A nanobody against an integron-associated effector binding domain

The target was an integron-associated effector binding protein domain-containing protein from Thermodesulfobacteriota, or possibly one domain of it. Its site combined strands bearing charged and hydrophobic side chains with a largely nonpolar loop.

Target sequence: MARKKLEESEYEAYFDSLSKGMKEQVAEIEVMAVGIMDKEQTGWIPCYGISYDPPEKTISIMCEYIDHNIKKPREVWVKESDSGIAAIEITGAEGYIHLLKFKEPVAI

Starting nanobody (VHH) sequence: EVQLVESGGGLVQPGRSLTLSCAASGFTVSDYIMGWYRQAPGKQRELVAAIYNSAIVYADSVKGRFTISRDNAKNSIYLQMNSLRPEDTALYYCAAYDTDDYELYWGQGTQVTVSS

A model of the two together, with the target as the first chain:
């Protein structure tokens, strides 16, 4: 599965476009510390969008009963498949990886 | 087939330096969470350092003394160990974690002994 790194200047527009393709999308958010074998995850839940707020430097993932916020993201990688975007990997502060996985790839 | 081969262990005096290497095959190291773990006799295996994308994490006990690095051209990771102490004596393992499959792979380990 191919990975593409986004530049910070691309985050807002990219996430807005991705959100338009996320109608009724089911996704899972997984948070793990790099090198820690334990992880926390939401399980598969309905998700409605992802956004970036440049003034606050915050990525927000909006899902049913969960608003997942990632402050001062250091890197964003998108995992591409033949049928769309399969996952978003976001490196947060202090070595945490936030993985947003889509049950079905999101077409853009 | 995923394989991890550690090398560079040995017997060194306290305060000296040692570099561990881990050569990977069957996957690309930049696609996996790569790390160094260690296990002293009678103790549980513990994280030493890990690297994924630009994120690097160290155990508190090694911060400022150890440096993990990745060489994509050689498909390898390294652990530069400076200011070694007797409590660093352990079997050091290279590990790779596949975030797609949630599979964790281990090398055979390389022994580091720090003694006067």
């Amino acid at each position: 599965m191919a990975r593409k790194k986004l530049e910070e200047s691309e985050y807002e527009a990219y996430f807005d476009s991705l959100s338009k393709g996320m109608k009724e999308q089911v996704a899972e958010i997984e948070v793990m510390a790099v090198g820690i074998m334990d992880k926390e995850q939401t399980g598969w839940i309905p998700c409605y969008g992802i956004s970036y707020d440049p003034p606050e430097k915050t990525i927000s993932i909006m899902c049913e009963y969960i608003d997942h916020n990632i402050k001062k993201p250091r890197e964003v990688w998108v995992k591409e498949s033949d049928s769309g975007i399969a996952a978003i990997e976001i490196t947060g502060a202090e070595g945490y990886i936030h993985l947003l996985k889509f049950k079905e790839p999101v077409a853009i | 087939e995923v394989q991890l081969v550690e090398s560079g262990g040995g017997l060194v005096q306290p305060g000296r330096s040692l570099t561990l290497s881990c050569a990977a095959s069957g996957f690309t190291v930049s696609d996996y969470i790569m790390g160094w773990y260690r296990q002293a006799p009678g103790k549980q295996r513990e994280l030493v350092a890990a690297i994924y994308n630009s994120a690097i994490v160290y155990a508190d006990s090694v911060k400022g003394r150890f440096t993990i690095s990745r060489d994509n051209a050689k498909n390898s990771i390294y652990l530069q160990m400076n200011s070694l102490r007797p409590e660093d004596t352990a079997l050091y393992y290279c590990a790779a974690y596949d975030t797609d499959d949630y599979e964790l792979y281990w090398g055979q380990g390389t022994q580091v002994t720090v003694s006067s």

Numbering is sequential along each chain and follows no antibody scheme. All structures and effects on binding described here came from prediction, not from laboratory measurement.

The first trial, S30D + A55V, changed the binder's CDR1 and CDR2. Ser30 had hydrogen-bonded through its backbone to target Arg3, while Ala55 only grazed target Val34, Thr91 and Gly95. The pair was predicted to be strongly advantageous and became the parent sequence. Asp30 kept the backbone bond, and Val55 settled against Val34 and Gly95. Fuller nonpolar packing or a negative charge near Arg3 could have helped, but neither substitution was tested alone.

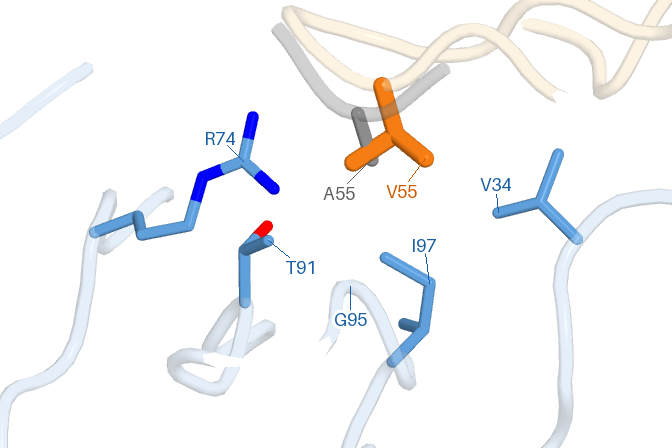
A55V is shown with the old side chain gray, the new one orange, and target residues including Val34, Thr91 and Gly95 blue. The close-ups each come from a single predicted structure, whose polar contacts are dashed; only those that persist from model to model count as bonds in the text.

Y102K replaced a CDR3 tyrosine that lay against target Glu30, Lys39 and Lys101, hydrogen-bonding to Glu30 and Lys101. It underperformed badly in silico. The lysine formed salt bridges with target Glu28 and Glu30 but sat near Lys101, and binder Leu104 lost target Met37. Repulsion and lost packing probably outweighed the new charge pairs.

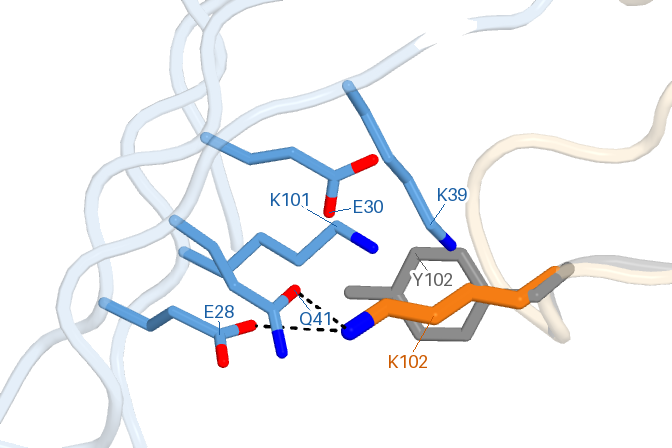
Y102K is shown with target Glu28, Glu30, Lys39 and Lys101.

In CDR2, Y52N removed a ring that rested on target Val34, Glu89 and Ile97 and hydrogen-bonded to Arg3 and Glu89. This was predicted to be severely damaging. The variant could not be placed reliably on the target, suggesting that the tyrosine's combination of packing and polar bonds anchored the interface.

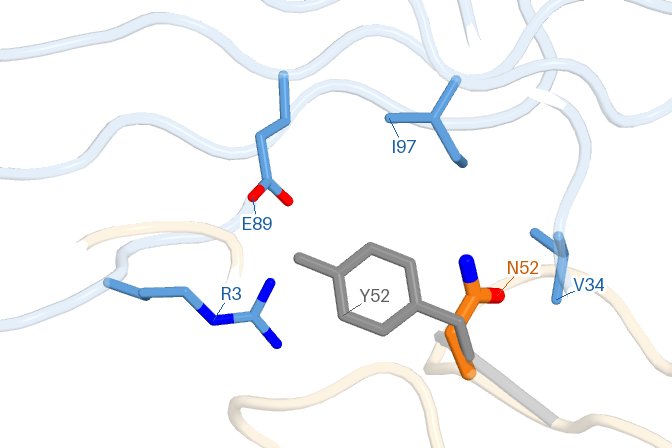
Y52N is overlaid on the earlier pose, beside target Arg3, Val34, Glu89 and Ile97.

Y102G stripped away the binder side chain that met target Glu30, Lys39 and Lys101. The variant underperformed the parent sequence in silico. Glycine merely brushed Lys39, and hydrogen bonds to target Gly35 and Lys79 disappeared despite some new packing elsewhere. Losing the ring, and perhaps loosening CDR3, was the likely cost.

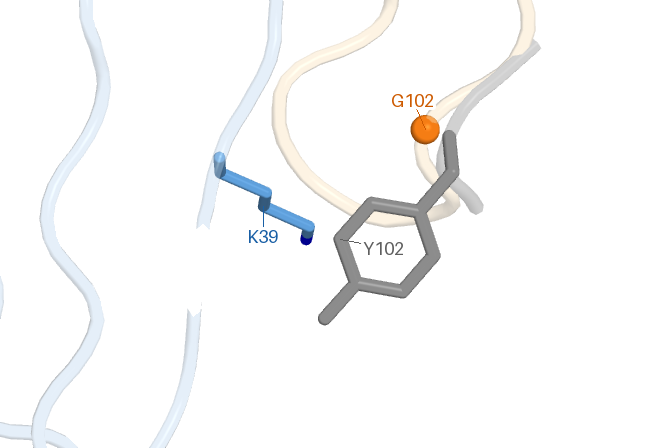
Y102G is shown near target Lys39, with the old binder overlaid on the new pose.

N53S shortened a CDR2 asparagine that hydrogen-bonded to target Arg3 and leaned on Trp77. The predicted damage was large. Serine bonded to target Glu89 instead, the pose shifted, and binder Asp30 and Asp31 both lost Arg3. The asparagine may have helped hold the binder in register.

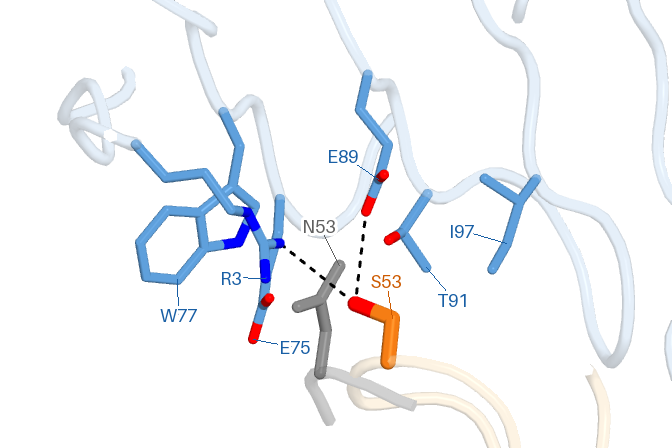
N53S is shown with target Arg3, Trp77 and Glu89.

L104P altered a CDR3 leucine in contact with target Met37. It outperformed the parent sequence by a wide margin in silico and was carried forward. Proline kept that contact, while binder Tyr97 gained a hydrogen bond to the backbone of target Gly35. Binder Tyr102 traded its bonds to target Glu30 and Lys101 for packing against Met32 and Met37. Proline restricts the backbone, so it plausibly favored a CDR3 shape that fitted the target loop.

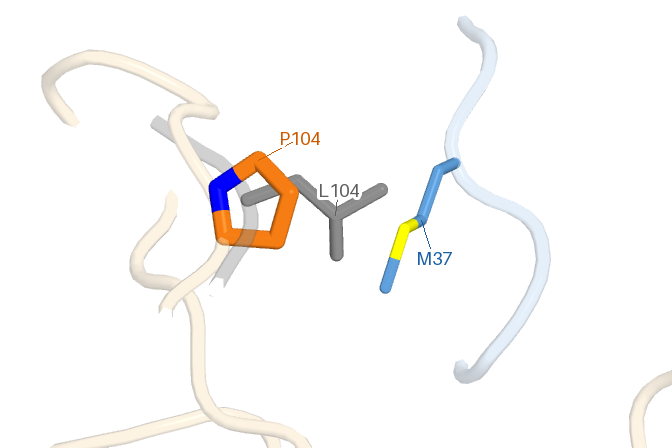
L104P is shown beside target Met37.

V55L lengthened the CDR2 valine nestled against target Val34 and Gly95. The substitution was predicted to be very damaging. Leucine retained both contacts and reached target Thr91, but binder Tyr52 came off Val34. The extra bulk may have cost its neighbor a more valuable contact.

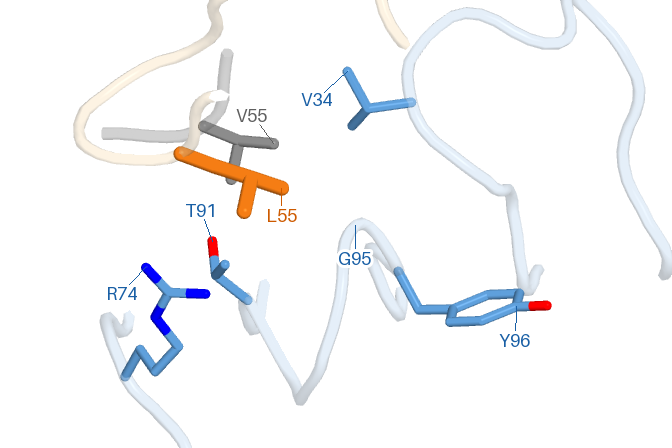
V55L is shown with target Val34, Thr91 and Gly95.

S54K exchanged a CDR2 serine that hydrogen-bonded to target Arg74 and Glu75. In silico, it underperformed. Lysine lay along Glu75 without those bonds and approached target Lys5, so a small hydroxyl probably suited this spot better than a long, positive side chain.

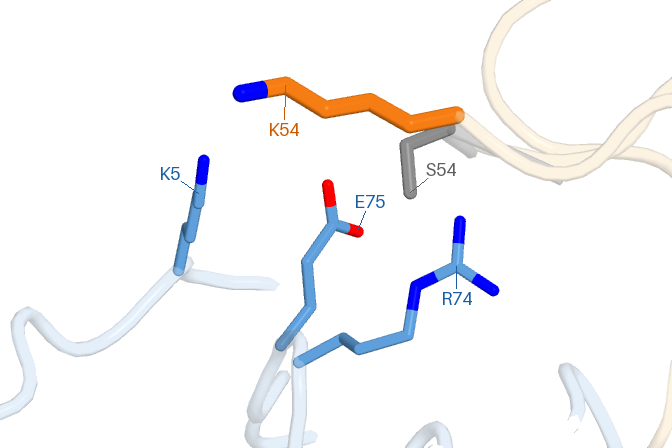
S54K is shown with target Lys5, Arg74 and Glu75.

A50M enlarged a CDR2 alanine touching target Val34, and was predicted to be damaging. Methionine still met Val34, but the binder moved, breaking the links from its Asp30 and Asp31 to target Arg3. There was apparently too little room for it in the original pose.

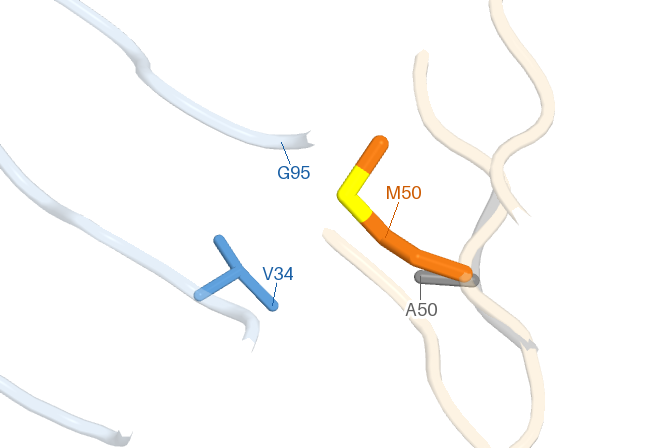
A50M is shown near target Val34 and Gly95, with the old binder overlaid on the new pose.

T99E put a charge where a CDR3 threonine had touched target Met32 and hydrogen-bonded to Lys79 and Glu89. It underperformed heavily in silico. Glutamate paired with Lys79 but also came close to Glu89. A hydroxyl can serve both partners, whereas the carboxylate presumably repelled the acidic one.

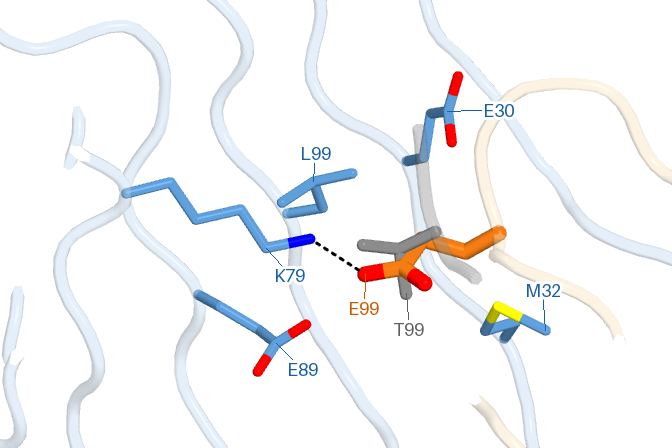
T99E is shown with target Met32, Lys79 and Glu89.

N53Y placed a ring where the binder's asparagine met target Arg3 and Trp77. The change was predicted to be damaging. Tyrosine preserved both contacts and added a bond to target Glu89, while binder Tyr102 lost its packing against target Met37 and Asp38. The local contacts did not explain the result.

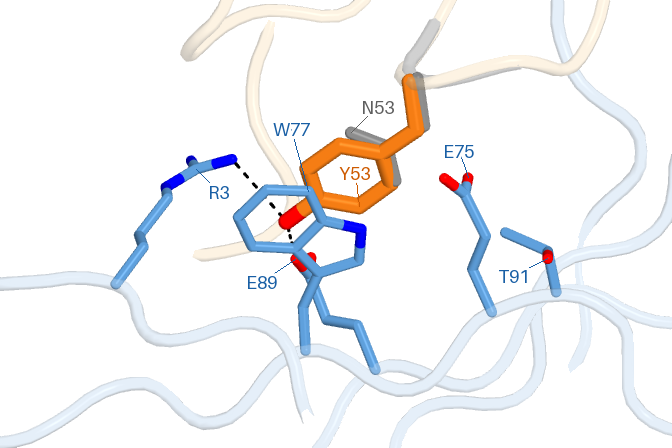
N53Y is shown with target Arg3, Trp77 and Glu89.

D100Y replaced a CDR3 aspartate salt-bridged to target Lys79. It was predicted to be advantageous and joined the parent sequence. Tyrosine spread across target Met1, Lys79, Ala86, Ala87 and Lys101, with a backbone hydrogen bond to Lys101, and binder Asp98 took over the salt bridge. The design seemed to gain buried surface without giving up the charge pair.

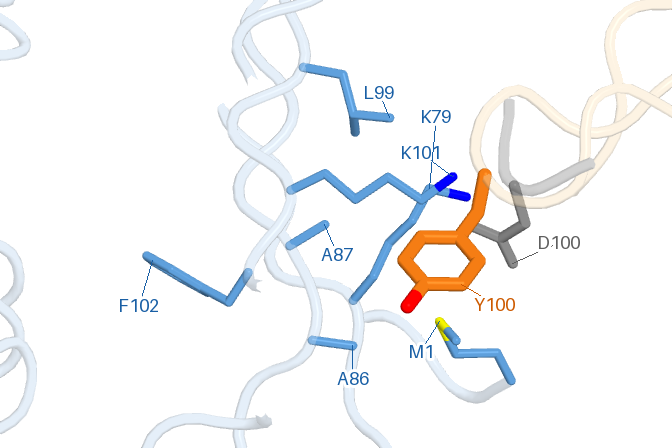
D100Y is shown with target Met1, Lys79, Ala86, Ala87 and Lys101.

D30E + Y100D changed both the binder aspartate whose backbone bonded to target Arg3 and the tyrosine covering the patch around target Ala86. Together they underperformed in silico. Glu30 kept the backbone bond and Asp100 regained target Lys79, but binder Asp98 lost its salt bridge and binder Tyr102 lost bonds to the backbone of target Ile36 and Asp38. Given the preceding trial, removing the ring probably contributed, though D30E was not isolated.

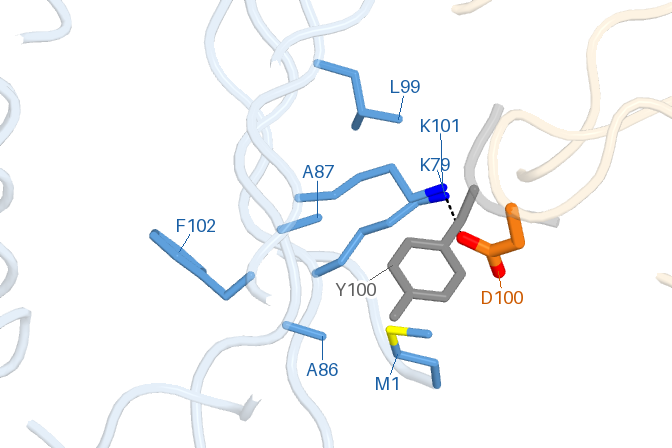
Y100D is shown with target Met1, Lys79, Ala86 and Lys101.

N53W substituted the binder asparagine that now bonded to both target Arg3 and Glu89 beside Trp77. Severe damage was predicted. Tryptophan touched these residues without hydrogen-bonding to them, and binder Tyr52 and Ser54 lost bonds too. Its bulk likely disrupted the polar network of CDR2.

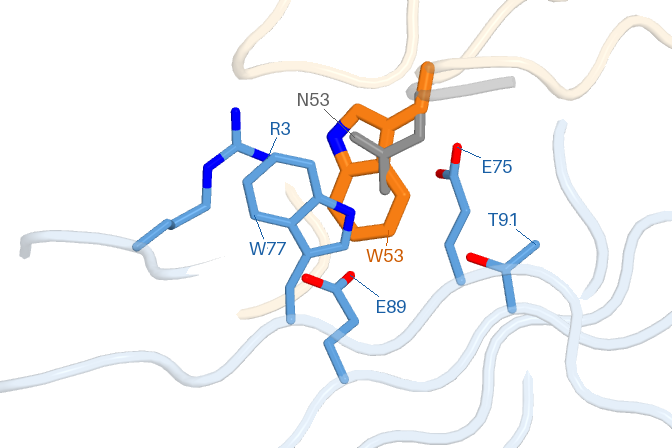
N53W is shown with target Arg3, Glu75, Trp77 and Glu89.

A50D + Y97L altered the binder alanine against target Val34 and the CDR3 tyrosine that contacted target Met37 and the Gly35 backbone. This combination underperformed in silico. Asp50 bonded to Gly35, framework Tyr37 of the binder lost its own bond there, and Leu97 scarcely reached Met37. Either burying a charge or losing the ring could have been responsible.

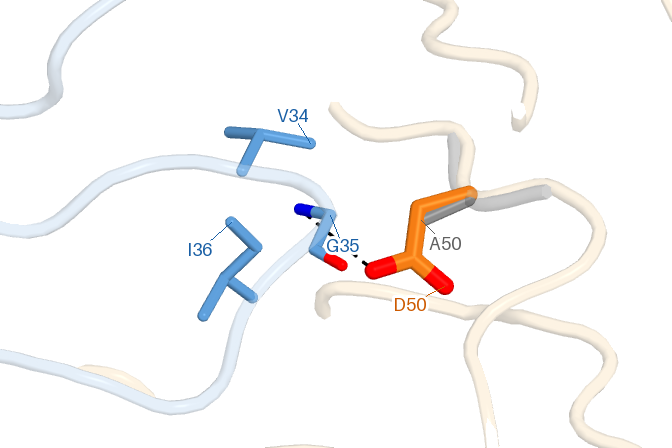
A50D is shown with target Val34, Gly35 and Ile36.

Y100F removed the hydroxyl from the binder ring lying over target Met1, Lys79, Ala86, Ala87 and Lys101. It was predicted to be tolerated, with no clear change, and the parent sequence kept tyrosine. Phenylalanine preserved everything but the Lys79 contact, suggesting that the ring mattered more than its hydroxyl.

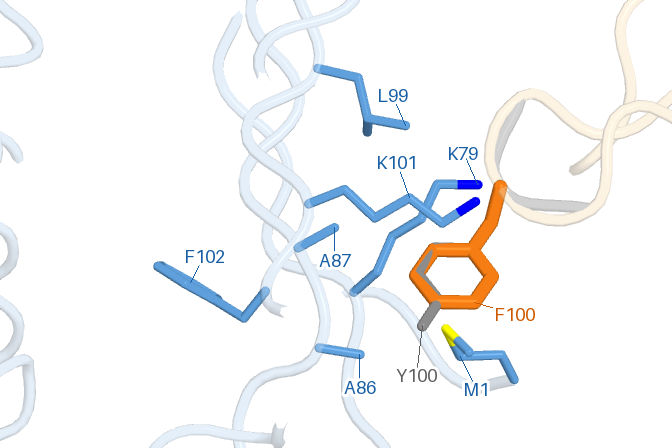
Y100F is shown with target Met1, Ala86, Ala87 and Lys101.

N53E introduced an acid where the binder's asparagine met target Arg3, Trp77 and Glu89. It underperformed the parent sequence in silico. Glutamate formed a salt bridge with Arg3 but sat near target Glu75 and Glu89, and binder Ser54 lost bonds to target Arg74 and Glu75. The acidic surroundings probably outweighed the attraction.

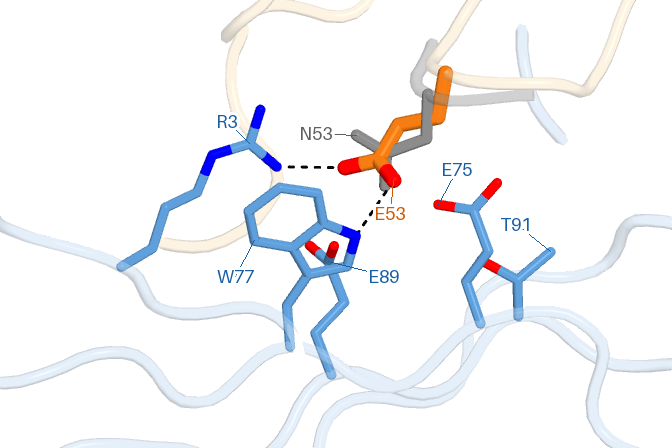
N53E is shown with target Arg3, Glu75, Trp77 and Glu89.

D31R reversed the charge of a CDR1 aspartate paired with target Arg3. The substitution was predicted to be tolerated, with about the same result as the parent sequence, and was not retained. Arginine lay against Arg3 despite their like charges, so the original salt bridge may have contributed little.

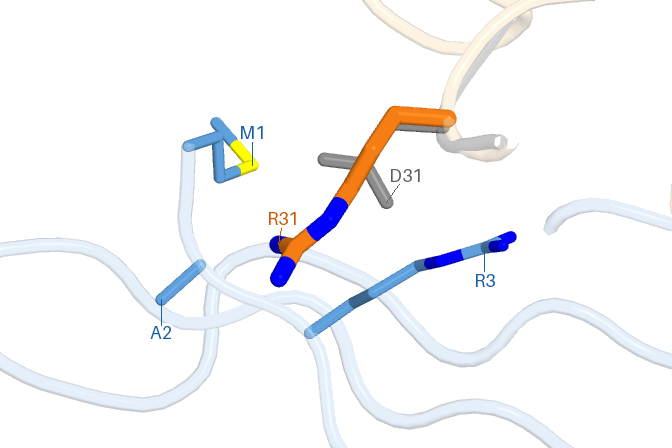
D31R is shown with target Met1, Ala2 and Arg3.

The best design carried S30D + A55V + D100Y + L104P. It far outperformed the starting nanobody in silico, and its interface was predicted with confidence.

Final sequence: EVQLVESGGGLVQPGRSLTLSCAASGFTVDDYIMGWYRQAPGKQRELVAAIYNSVIVYADSVKGRFTISRDNAKNSIYLQMNSLRPEDTALYYCAAYDTYDYEPYWGQGTQVTVSS

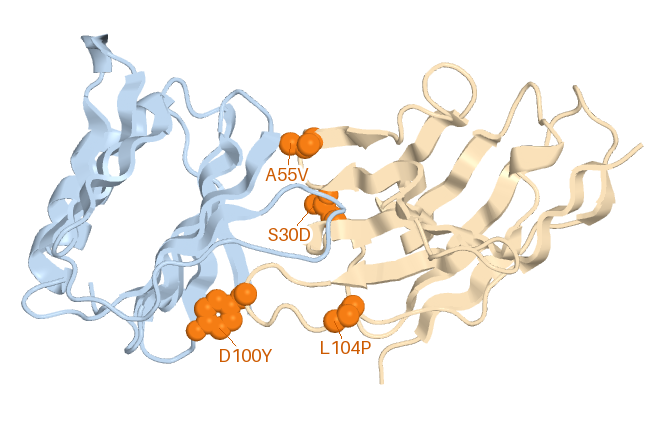
The whole final complex is shown with the target pale blue, the binder pale orange, and side chains that differ from the start as orange spheres.

The predictions favored a closely fitted CDR2 on the binder. That meant a small Ala50 and a compact Val55 against target Val34, with an aromatic Tyr52 spanning target Val34, Glu89 and Ile97. Binder Asn53 and Ser54 supplied neutral hydrogen-bonding groups to target Arg3, Glu89, Arg74 and Glu75, and every replacement tried for Asn53 fared worse.

In the binder's CDR3, the predictions favored Thr99 between target Lys79 and Glu89, and tyrosine or phenylalanine at position 100 over target Ala86 and Ala87. Binder Tyr102 and Pro104 gathered around target Met37, along with the binder's Tyr97 and framework Tyr37 and Trp106. The changes to avoid were extra bulk at binder positions 50, 53 and 55, loss of the rings at 52, 100 and 102, and the charges tried at 53, 54, 99 and 102. On this mixed surface, each of those charges landed near a like charge, and even a new salt bridge was not predicted to compensate.